Substitutions in an antibody Fv against a nucleoside 2-deoxyribosyltransferase

The target is nucleoside 2-deoxyribosyltransferase from Candidatus Pacearchaeota: MKIQLAYKFTGENKEELQEILQKVIELLRDKGHETYAPIFDFSYEGKTKEEIYTGTLDKLDESDAMFVLIRGEEKSEGMLVELGYAIAKKKKIILAIKKGIESRTRYYAQIIIEFRDIPDMLNKLKKLEIR

The starting Fv, with heavy chain (HC) and light chain (LC) each numbered sequentially: VH: EVQLVQSGAEVKKPGASVKVSCKASGYTFKGQFRYWVRQAPGQGLEWIGEINKNLGIKNFNEKFKSRATLTVDTSTSTAYLELSSLRSEDTAVYYCARGFSSRYWGQGTLVTVSS VL: DIQMTQSPSSLSASVGDRVTITCKASQNIDNRLAWFQQKPGKAPKGLIYSASNLASGVPSRFSGSGSGTDFTLTISSLQPEDFATYYCQQNRETPYTFGQGTKVEIK

Co-folded model of the target and the binder:
């Protein structure tokens, strides 16, 4: 499948986020999937906010599924808009969410990975079959 | 495996500039952060700055901000640090490194600034 | 800028000893702390990230603990290859400052 990753971007440490997402992507690719993650694959330099946000949706149109990572209590407007778009386009939603976070996003996911910490999430993802 | 290969040692006069290169090979991901650290002889590590061209991010230690330029040539996977208005205090080994929890460092580039 | 203060500046130890190095941040950095090992003439090597997570390929005798402002690197049974200088680094906010280093020497 072609899987687009979605995550909170604004306010995050981008290096740490890249380290986490790289491990997720490696696991997904090991399972035979193609991945797209804007933090690696989109060139932000010289782009307006409109170009960035609409470009992400264009790429989501090309995907089969969306992998959503929620690590904290702070909400991300951009991620939630993308999730709403993915729901409307009937994409498969794979939600990785930290245990204890209350979120309506759980009701829209076909696959839910609840995790205590990132190593726990990666272990669960490694064992998961995604069709 | 990931390797960061830096350009060779340089000797400069005070007031000159130096440009140190750092070529990455073996990467499976583009658009990752590159950061620079220096170490004066017998001294500790000092963070200079970071760049992610893909994200349009550059951050500097304020100490170097007016004299340091960070660039990336994505076609060759090469990062550059240029430091201008060199002083004797800039004599150090300059390292490039990858990322937040980096386990990949270049071999270092000795820059000697002397009359 | 966030100052990082290591203790001790140096120590002498024998193979098999338990070694503890501390690192204090001048303000809260949550768990955003890394530990590095450096041998003479070599580049630093990452040991611990996010205060307590071992980097890939690092022996289990290394461990990190702490959060907030106080952090510890522990080597449970010192080996001959562990004689080096150790640095902590905060990566909570730029500039990502290092501690001054702790030199671990053979007794």
């Amino acid at each position: 499948m072609k899987i687009q990753l979605a995550y909170k971007f604004t306010g995050e440490n981008k290096e740490e986020l890249q380290e986490i997402l790289q491990k997720v992507i490696e696991l997904l690719r090991d399972k035979g999937h193609e991945t797209y993650a804007p933090i690696f694959d989109f060139s932000y330099e010289g782009k307006t906010k409109e170009e960035i946000y609409t470009g992400t949706l264009d790429k989501l149109d090309e995907s089969d599924a969306m992998f959503v990572l929620i690590r904290g209590e702070e909400k991300s407007e951009g991620m939630l808009v993308e999730l709403g778009y993915a729901i409307a386009k009937k994409k498969k939603i794979i939600l990785a969410i930290k245990k204890g976070i209350e979120s309506r996003t759980r009701y829209y996911a076909q696959i839910i990975i609840e995790f205590r910490d990132i190593p726990d999430m990666l272990n669960k993802l490694k064992k998961l079959e995604i069709r | 495996e990931v390797q960061l290969v830096q350009s060779g040692a340089e000797v400069k006069k005070p007031g000159a500039s130096v440009k140190v290169s750092c070529k990455a090979s073996g990467y499976t991901f583009k658009g990752q952060f590159r950061y620079w650290v220096r170490q004066a002889p017998g001294q500790g590590l000092e963070w200079i700055g970071e760049i992610n061209k893909n994200l349009g991010i550059k951050n500097f230690n304020e100490k170097f901000k007016s004299r340091a330029t960070l660039t990336v040539d994505t076609s060759t996977s090469t990062a550059y640090l240029e430091l201008s208005s060199l002083r004797s205090e800039d004599t150090a080994v300059y390292y490039c490194a990858r990322g937040f929890s980096s386990r990949y460092w270049g071999q270092g580039t000795l820059v000697t600034v002397s009359s | 800028d966030i100052q990082m203060t290591q203790s001790p500046s140096s120590l002498s130890a024998s193979v098999g000893d338990r070694v503890t190095i501390t690192c204090k941040a001048s303000q809260n950095i949550d768990n955003r702390l890394a530990w590095f090992q450096q041998k003479p003439g070599k580049a630093p090597k990452g040991l611990i990230y996010s205060a307590s997570n071992l980097a890939s390929g690092v022996p289990s005798r290394f461990s990190g603990s702490g959060s907030g402002t106080d952090f510890t690197l522990t080597i449970s049974s010192l080996q001959p290859e562990d004689f080096a200088t150790y640095y902590c680094q905060q990566n909570r906010e730029t500039p990502y400052t290092f501690g001054q280093g702790t030199k671990v020497e053979i007794k």

All structures and binding effects described here were computed rather than measured.

Trial 1. HC Phe33 to His changed a CDR-H1 residue that rested against Lys14, Glu15 and Gln18 in a target helix. The substitution was predicted to strongly disfavor complex formation, and the starting design remained the running best. The variant could not be placed reliably on the target. Lysine, glutamate and glutamine have nonpolar stretches beneath their polar tips, and the smaller, more polar histidine ring may have covered these less well.

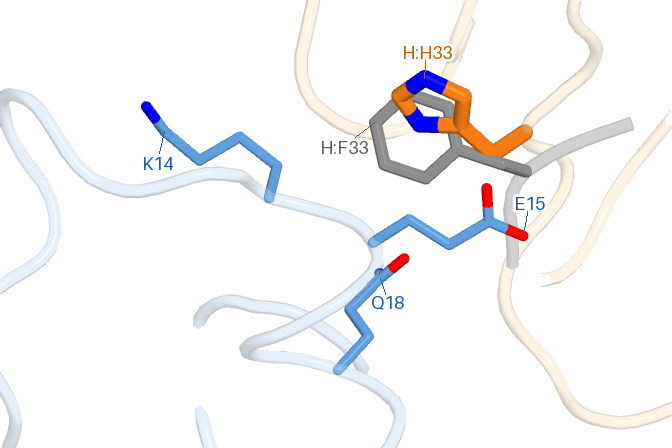
HC Phe33 to His beside target Lys14, Glu15 and Gln18, with the old side chain gray, the new one orange and target residues blue. Each close-up shows one of several predicted models, with close polar atoms joined by dashes; only those that persist from model to model count as bonds in the text.

Trial 2. HC Phe29 to Leu, HC Phe100 to Tyr and LC Asn53 to Thr were made together. Phe29, in CDR-H1, lay against target Gln22, Ile25, Glu26 and Phe40. Phe100, in CDR-H3, touched target Glu15 and Glu16 and hydrogen-bonded to Glu15 through its own backbone. Asn53, in CDR-L2, had no stable contact. Predicted binding was stronger than for the running best, and all three substitutions were carried forward.

Leu29 kept its predecessor's partners except Glu26, while Thr53 stayed free of the target. Tyr100 lost the backbone bond but extended its packing to Glu19. Elsewhere, HC Arg103 gained a salt bridge to target Glu19, and LC Asn91 lost a backbone hydrogen bond to target Asn13. Fuller engagement of the acidic helix may have helped, but no single substitution could be credited.

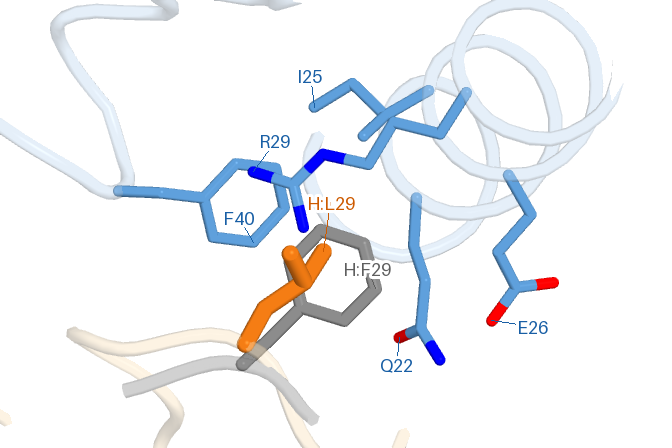
HC Phe29 to Leu with target Gln22, Ile25, Glu26, Arg29 and Phe40.

Trial 3. HC Phe33 to His was combined with HC Tyr35 to Trp and HC Gly56 to Asp. Phe33 covered target Lys14, Glu15 and Gln18, while Tyr35 in CDR-H1 grazed Glu15 and Gly56 in CDR-H2 grazed Glu45. The variant was modelled as a far worse binder than the running best and was dropped. No dependable binding geometry emerged. His33 had been damaging alone and could have sufficed here, although a bulkier ring at 35 or a negative charge near Glu45 may have added to the loss.

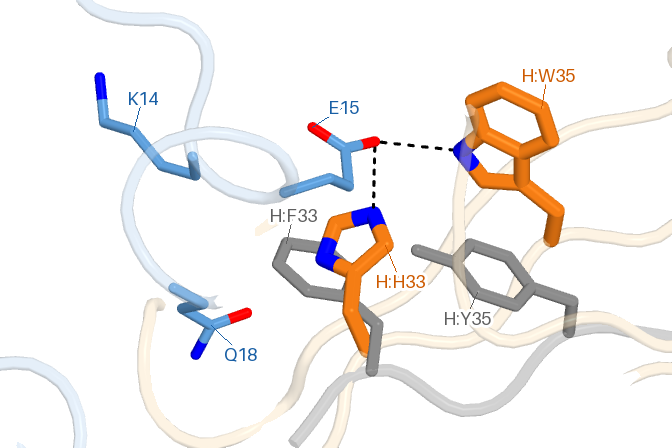
HC Phe33 to His and HC Tyr35 to Trp near target Lys14, Glu15 and Gln18.

Trial 4. HC Leu55 to Val shortened a CDR-H2 side chain nestled among target Phe9, Lys14, Ile39 and Tyr44. Predicted affinity was severely compromised, so leucine stayed. The model found no convincing complex. Valine is also hydrophobic, but it is one carbon smaller and branches next to the backbone, so it probably could not fill this largely nonpolar pocket as leucine did.

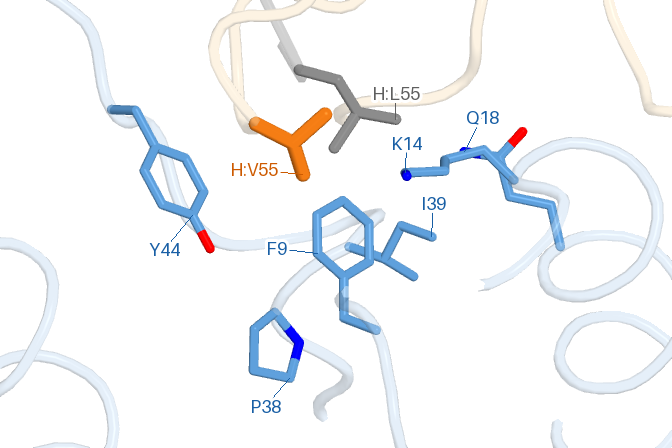
HC Leu55 to Val among target Phe9, Lys14, Gln18, Pro38, Ile39 and Tyr44.

Trial 5. LC Arg92 to Tyr replaced a CDR-L3 residue with no lasting target contact. Complex formation was predicted to be essentially unaffected, and the running best was retained. Tyrosine made no steady contact either, which may explain why trading a positive charge for an aromatic ring mattered little in this design.

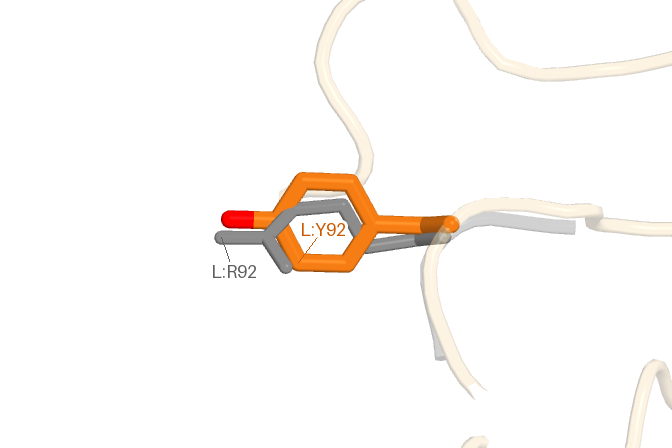
LC Arg92 to Tyr, with no target residue near enough to be drawn.

Trial 6. HC Gly31 to Ile added a side chain to a CDR-H1 residue whose backbone hydrogen-bonded to target Gln18. Against the running best, computed binding was about equivalent, and the substitution was not kept. Ile31 packed against target Glu15, Gln18, Glu19, Gln22 and Phe40. HC Ile57 also reached target Lys14, and the HC Gly99 backbone bonded to Glu15. However, HC Leu29 lost its hold on target Gln22, Ile25 and Phe40, and HC Lys30 approached the like-charged target Arg29. The gains and losses apparently cancelled.

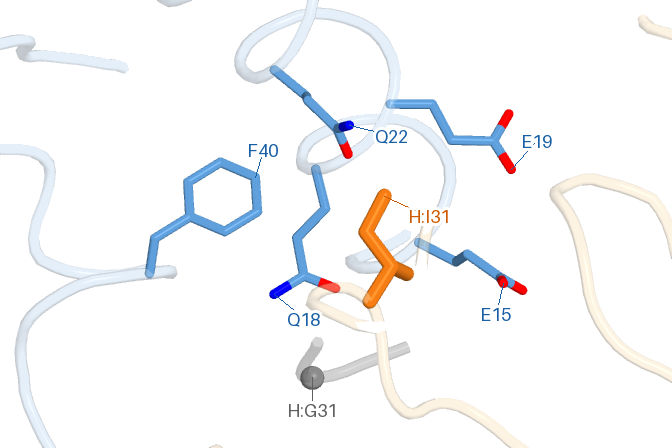
HC Gly31 to Ile with target Glu15, Gln18, Glu19, Gln22 and Phe40, the old binder superposed on the new pose.

Trial 7. HC Asn54 to Phe altered a CDR-H2 residue that hydrogen-bonded to the backbone of target Phe40 and formed backbone-to-backbone bonds with Tyr44 and Glu45. The variant was expected to bind the target far worse than the running best and was discarded. Phe54 lay along target Phe40, Asp41, Phe42 and Ser43 and kept the Tyr44 bond, but the bonds to Phe40 and Glu45 disappeared. HC Tyr27 gained a hydrogen bond to target Arg29. Exposed backbone needs polar partners, and ring packing seemingly could not replace the asparagine amide.

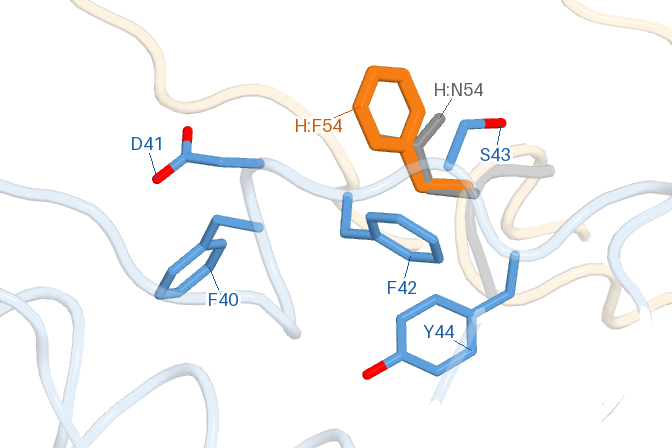
HC Asn54 to Phe beside target Phe40, Asp41, Phe42, Ser43 and Tyr44.

Trial 8. HC Phe33 to Leu, HC Tyr100 to Trp and LC Arg32 to Lys all faced the same target helix. Phe33 touched Lys14, Glu15 and Gln18, Tyr100 touched Glu15, Glu16 and Glu19, and Arg32 in CDR-L1 formed a salt bridge with Glu16. Modelled affinity fell sharply, and none of the three was adopted. With no trustworthy pose, the cause remained open. Leucine lacks a flat ring, tryptophan needs more room, and lysine keeps arginine's charge but not its broad hydrogen-bonding group.

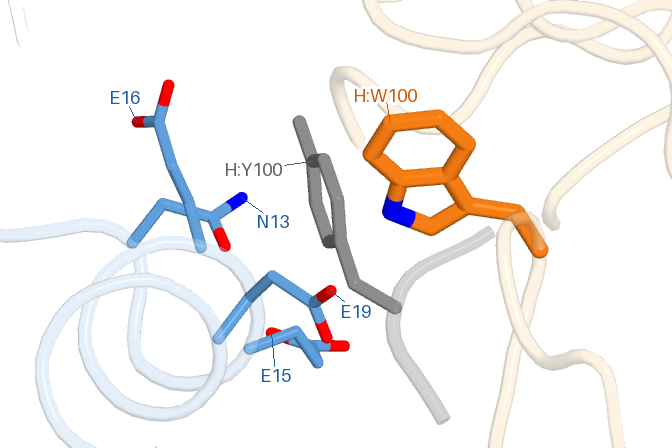
HC Tyr100 to Trp near target Asn13, Glu15, Glu16 and Glu19, the variant superposed on the earlier design's pose.

Trial 9. HC Gly31 to Ser put a small polar side chain on the residue whose backbone bonded to target Gln18. The predictions left complex formation roughly unchanged, and glycine was retained. Ser31 both packed against and hydrogen-bonded to target Glu15 and Gln18, while the backbones of HC Thr28 and HC Lys30 bonded to target Gln22. As with isoleucine, HC Leu29 lost its packing. Either side chain at 31 seemed to rearrange CDR-H1, exchanging one set of contacts for another.

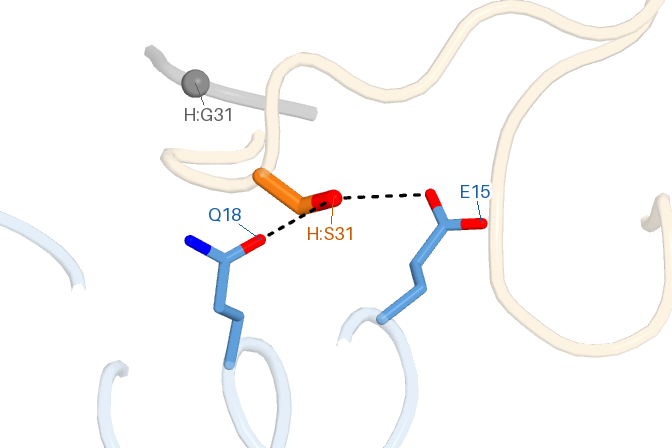
HC Gly31 to Ser with target Glu15 and Gln18, the old binder superposed on the new pose.

Trial 10. LC Tyr96 to Trp changed a CDR-L3 residue that hydrogen-bonded to target Glu15. Compared with the running best, predicted binding was about the same, so tyrosine stayed. Trp96 packed against Glu15 without the hydrogen bond, suggesting that a larger aromatic surface could make up for it.

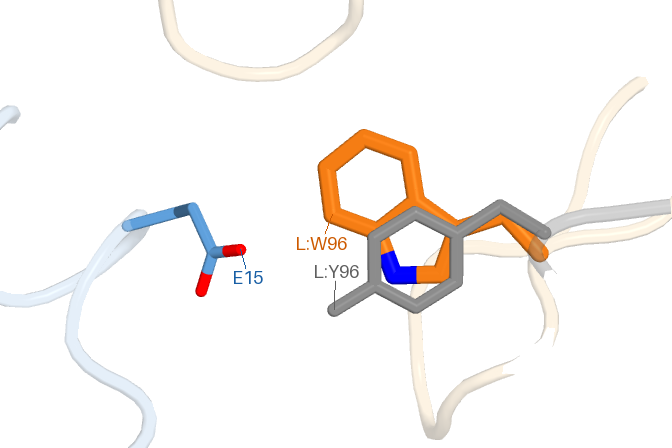
LC Tyr96 to Trp next to target Glu15.

Trial 11. HC Phe33 to Trp enlarged the ring lying on target Lys14, Glu15 and Gln18. The variant was computed to be a much poorer binder than the running best and was set aside. Its position on the target could not be established. Since histidine and tryptophan had each been damaging alone, aromaticity was apparently not enough. The site seemed to require the size and wholly nonpolar ring of phenylalanine.

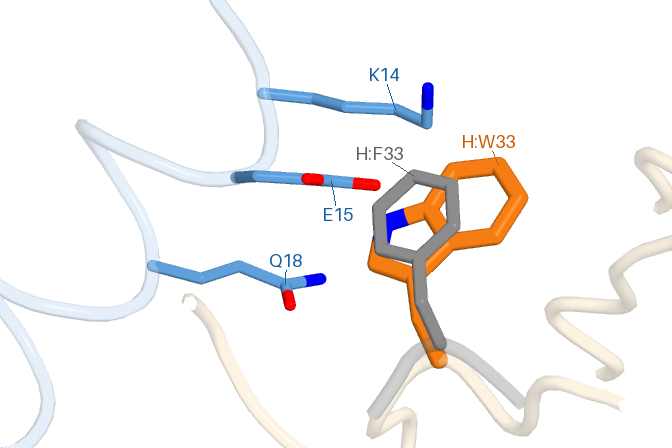
HC Phe33 to Trp beside target Lys14, Glu15 and Gln18.

Trial 12. HC Ser101 to Gly removed a CDR-H3 side chain that had no persistent target contact. Predicted affinity improved, and this variant became the running best. Gly101 was also out of steady contact, so the contacts did not explain the gain. Glycine allows unusual backbone angles and might have eased the placement of neighboring HC Tyr100.

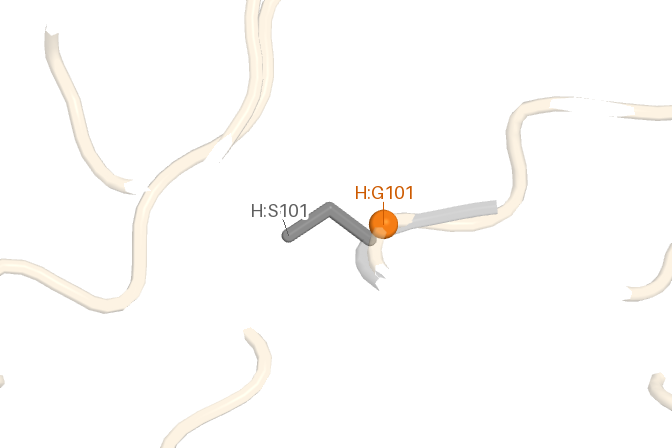
HC Ser101 to Gly, with no target residue within drawing range.

Trial 13. HC Leu29 to Trp, HC Tyr35 to Leu and HC Tyr100 to Glu were introduced together. Leu29 sat on target Gln22, Ile25 and Phe40, Tyr35 by now touched and hydrogen-bonded to target Glu15, and Tyr100 lay across target Glu15, Glu16 and Glu19. The combination was predicted to disfavor complex formation heavily and was not kept. No credible bound arrangement was found. Repulsion between Glu100 and the target glutamates was a plausible cause, but crowding at 29 and loss of the hydroxyl at 35 could not be ruled out.

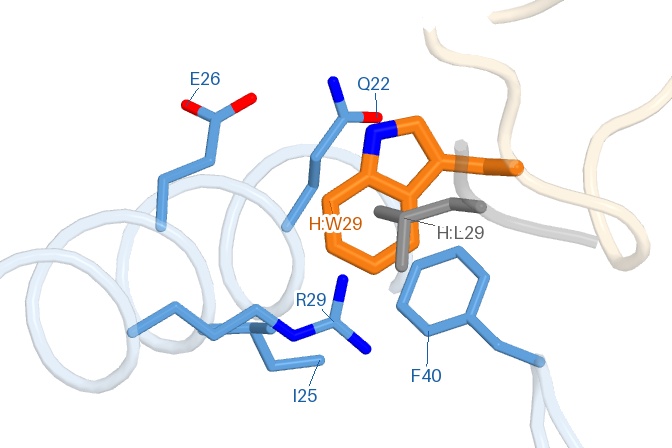
HC Leu29 to Trp with target Gln22, Ile25, Glu26, Arg29 and Phe40.

Trial 14. HC Asn52 to Ser, HC Leu55 to Ile and LC Tyr96 to Gly changed CDR-H2 and CDR-L3. Asn52 only brushed target Gln18, Leu55 occupied the pocket of target Phe9, Lys14, Ile39 and Tyr44, and Tyr96 packed against and bonded to target Glu15. Modelled binding was far weaker than for the running best, which stood. The pose was too uncertain to assign contacts. Isoleucine branches next to the backbone as valine does and may have fitted poorly, while glycine removed the entire ring beside Glu15. Neither effect was separated from the other or from that of Ser52.

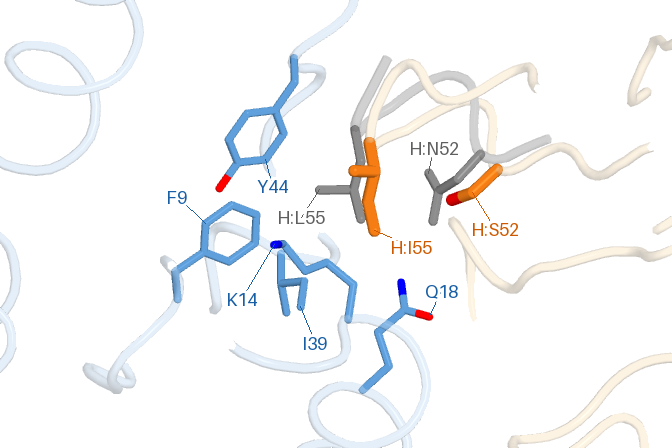
HC Leu55 to Ile and HC Asn52 to Ser near target Phe9, Lys14, Gln18, Ile39 and Tyr44.

Trial 15. LC Arg92 to Tyr was tried again, now alongside HC Gly101, with the arginine still making no steady target contact. The variant was predicted to be a better binder than the running best and took its place. Tyr92 did not engage the target, leaving the gain unexplained. Because the same substitution had been neutral in trial 5, its benefit may have depended on Gly101 or reflected variation between predictions.

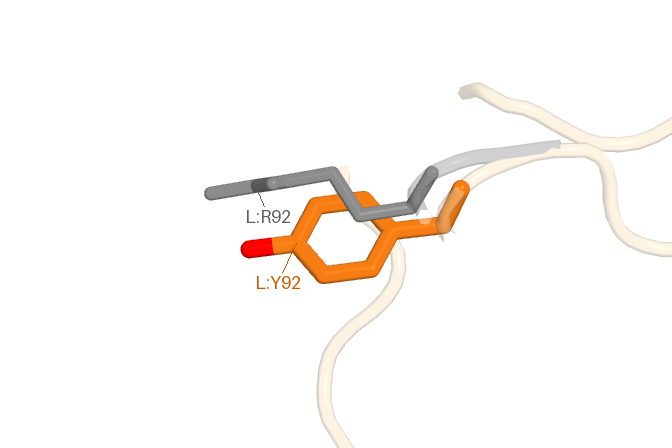
LC Arg92 to Tyr, with no target residue close enough to show.

The best design overall carried HC Phe29 to Leu, HC Phe100 to Tyr, HC Ser101 to Gly, LC Asn53 to Thr and LC Arg92 to Tyr. It was predicted to bind far better than the starting design, with moderate confidence in the modelled interface.

Its sequence was: VH: EVQLVQSGAEVKKPGASVKVSCKASGYTLKGQFRYWVRQAPGQGLEWIGEINKNLGIKNFNEKFKSRATLTVDTSTSTAYLELSSLRSEDTAVYYCARGYGSRYWGQGTLVTVSS VL: DIQMTQSPSSLSASVGDRVTITCKASQNIDNRLAWFQQKPGKAPKGLIYSASTLASGVPSRFSGSGSGTDFTLTISSLQPEDFATYYCQQNYETPYTFGQGTKVEIK

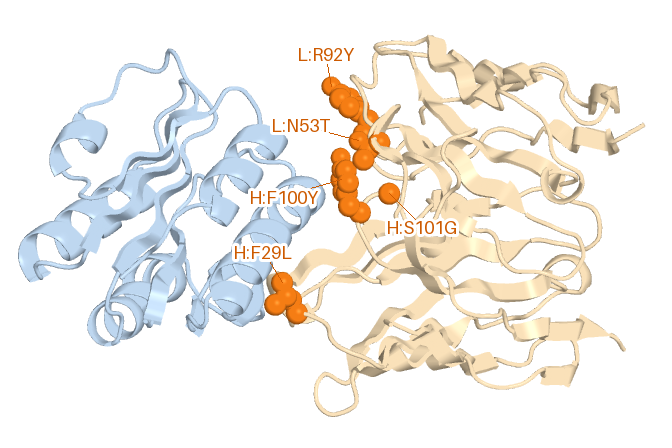
The whole final complex, with the target pale blue, the binder pale orange and side chains that differ from the start as orange spheres.

For this target, the predictions favored keeping three anchors: HC Phe33 as a nonpolar ring on target Lys14, Glu15 and Gln18, HC Leu55 in the pocket of target Phe9, Lys14, Ile39 and Tyr44, and HC Asn54 as a polar partner for the backbone between target Phe40 and Glu45. Each suffered badly from a single substitution, so the changes most clearly to avoid were His or Trp at 33, Val at 55 and Phe at 54.

Around these anchors, the favored design met the target's glutamates with tyrosines and positive charges. HC Tyr100 covered Glu15, Glu16 and Glu19, HC Tyr35 and LC Tyr96 hydrogen-bonded to Glu15, and LC Tyr49 bonded to Glu19. LC Arg32, HC Arg103 and HC Lys53 formed salt bridges with Glu16, Glu19 and Glu45, respectively. Added acidic residues near these glutamates looked unpromising, though they were tested only in combinations. HC Leu29 supplied hydrophobic packing on target Ile25 and Phe40, and the side chains tried at HC 31 displaced it for no net gain. With the anchors intact, the predictions also favored Gly at HC 101 and, less consistently, Tyr at LC 92, neither of which made steady contact with the target.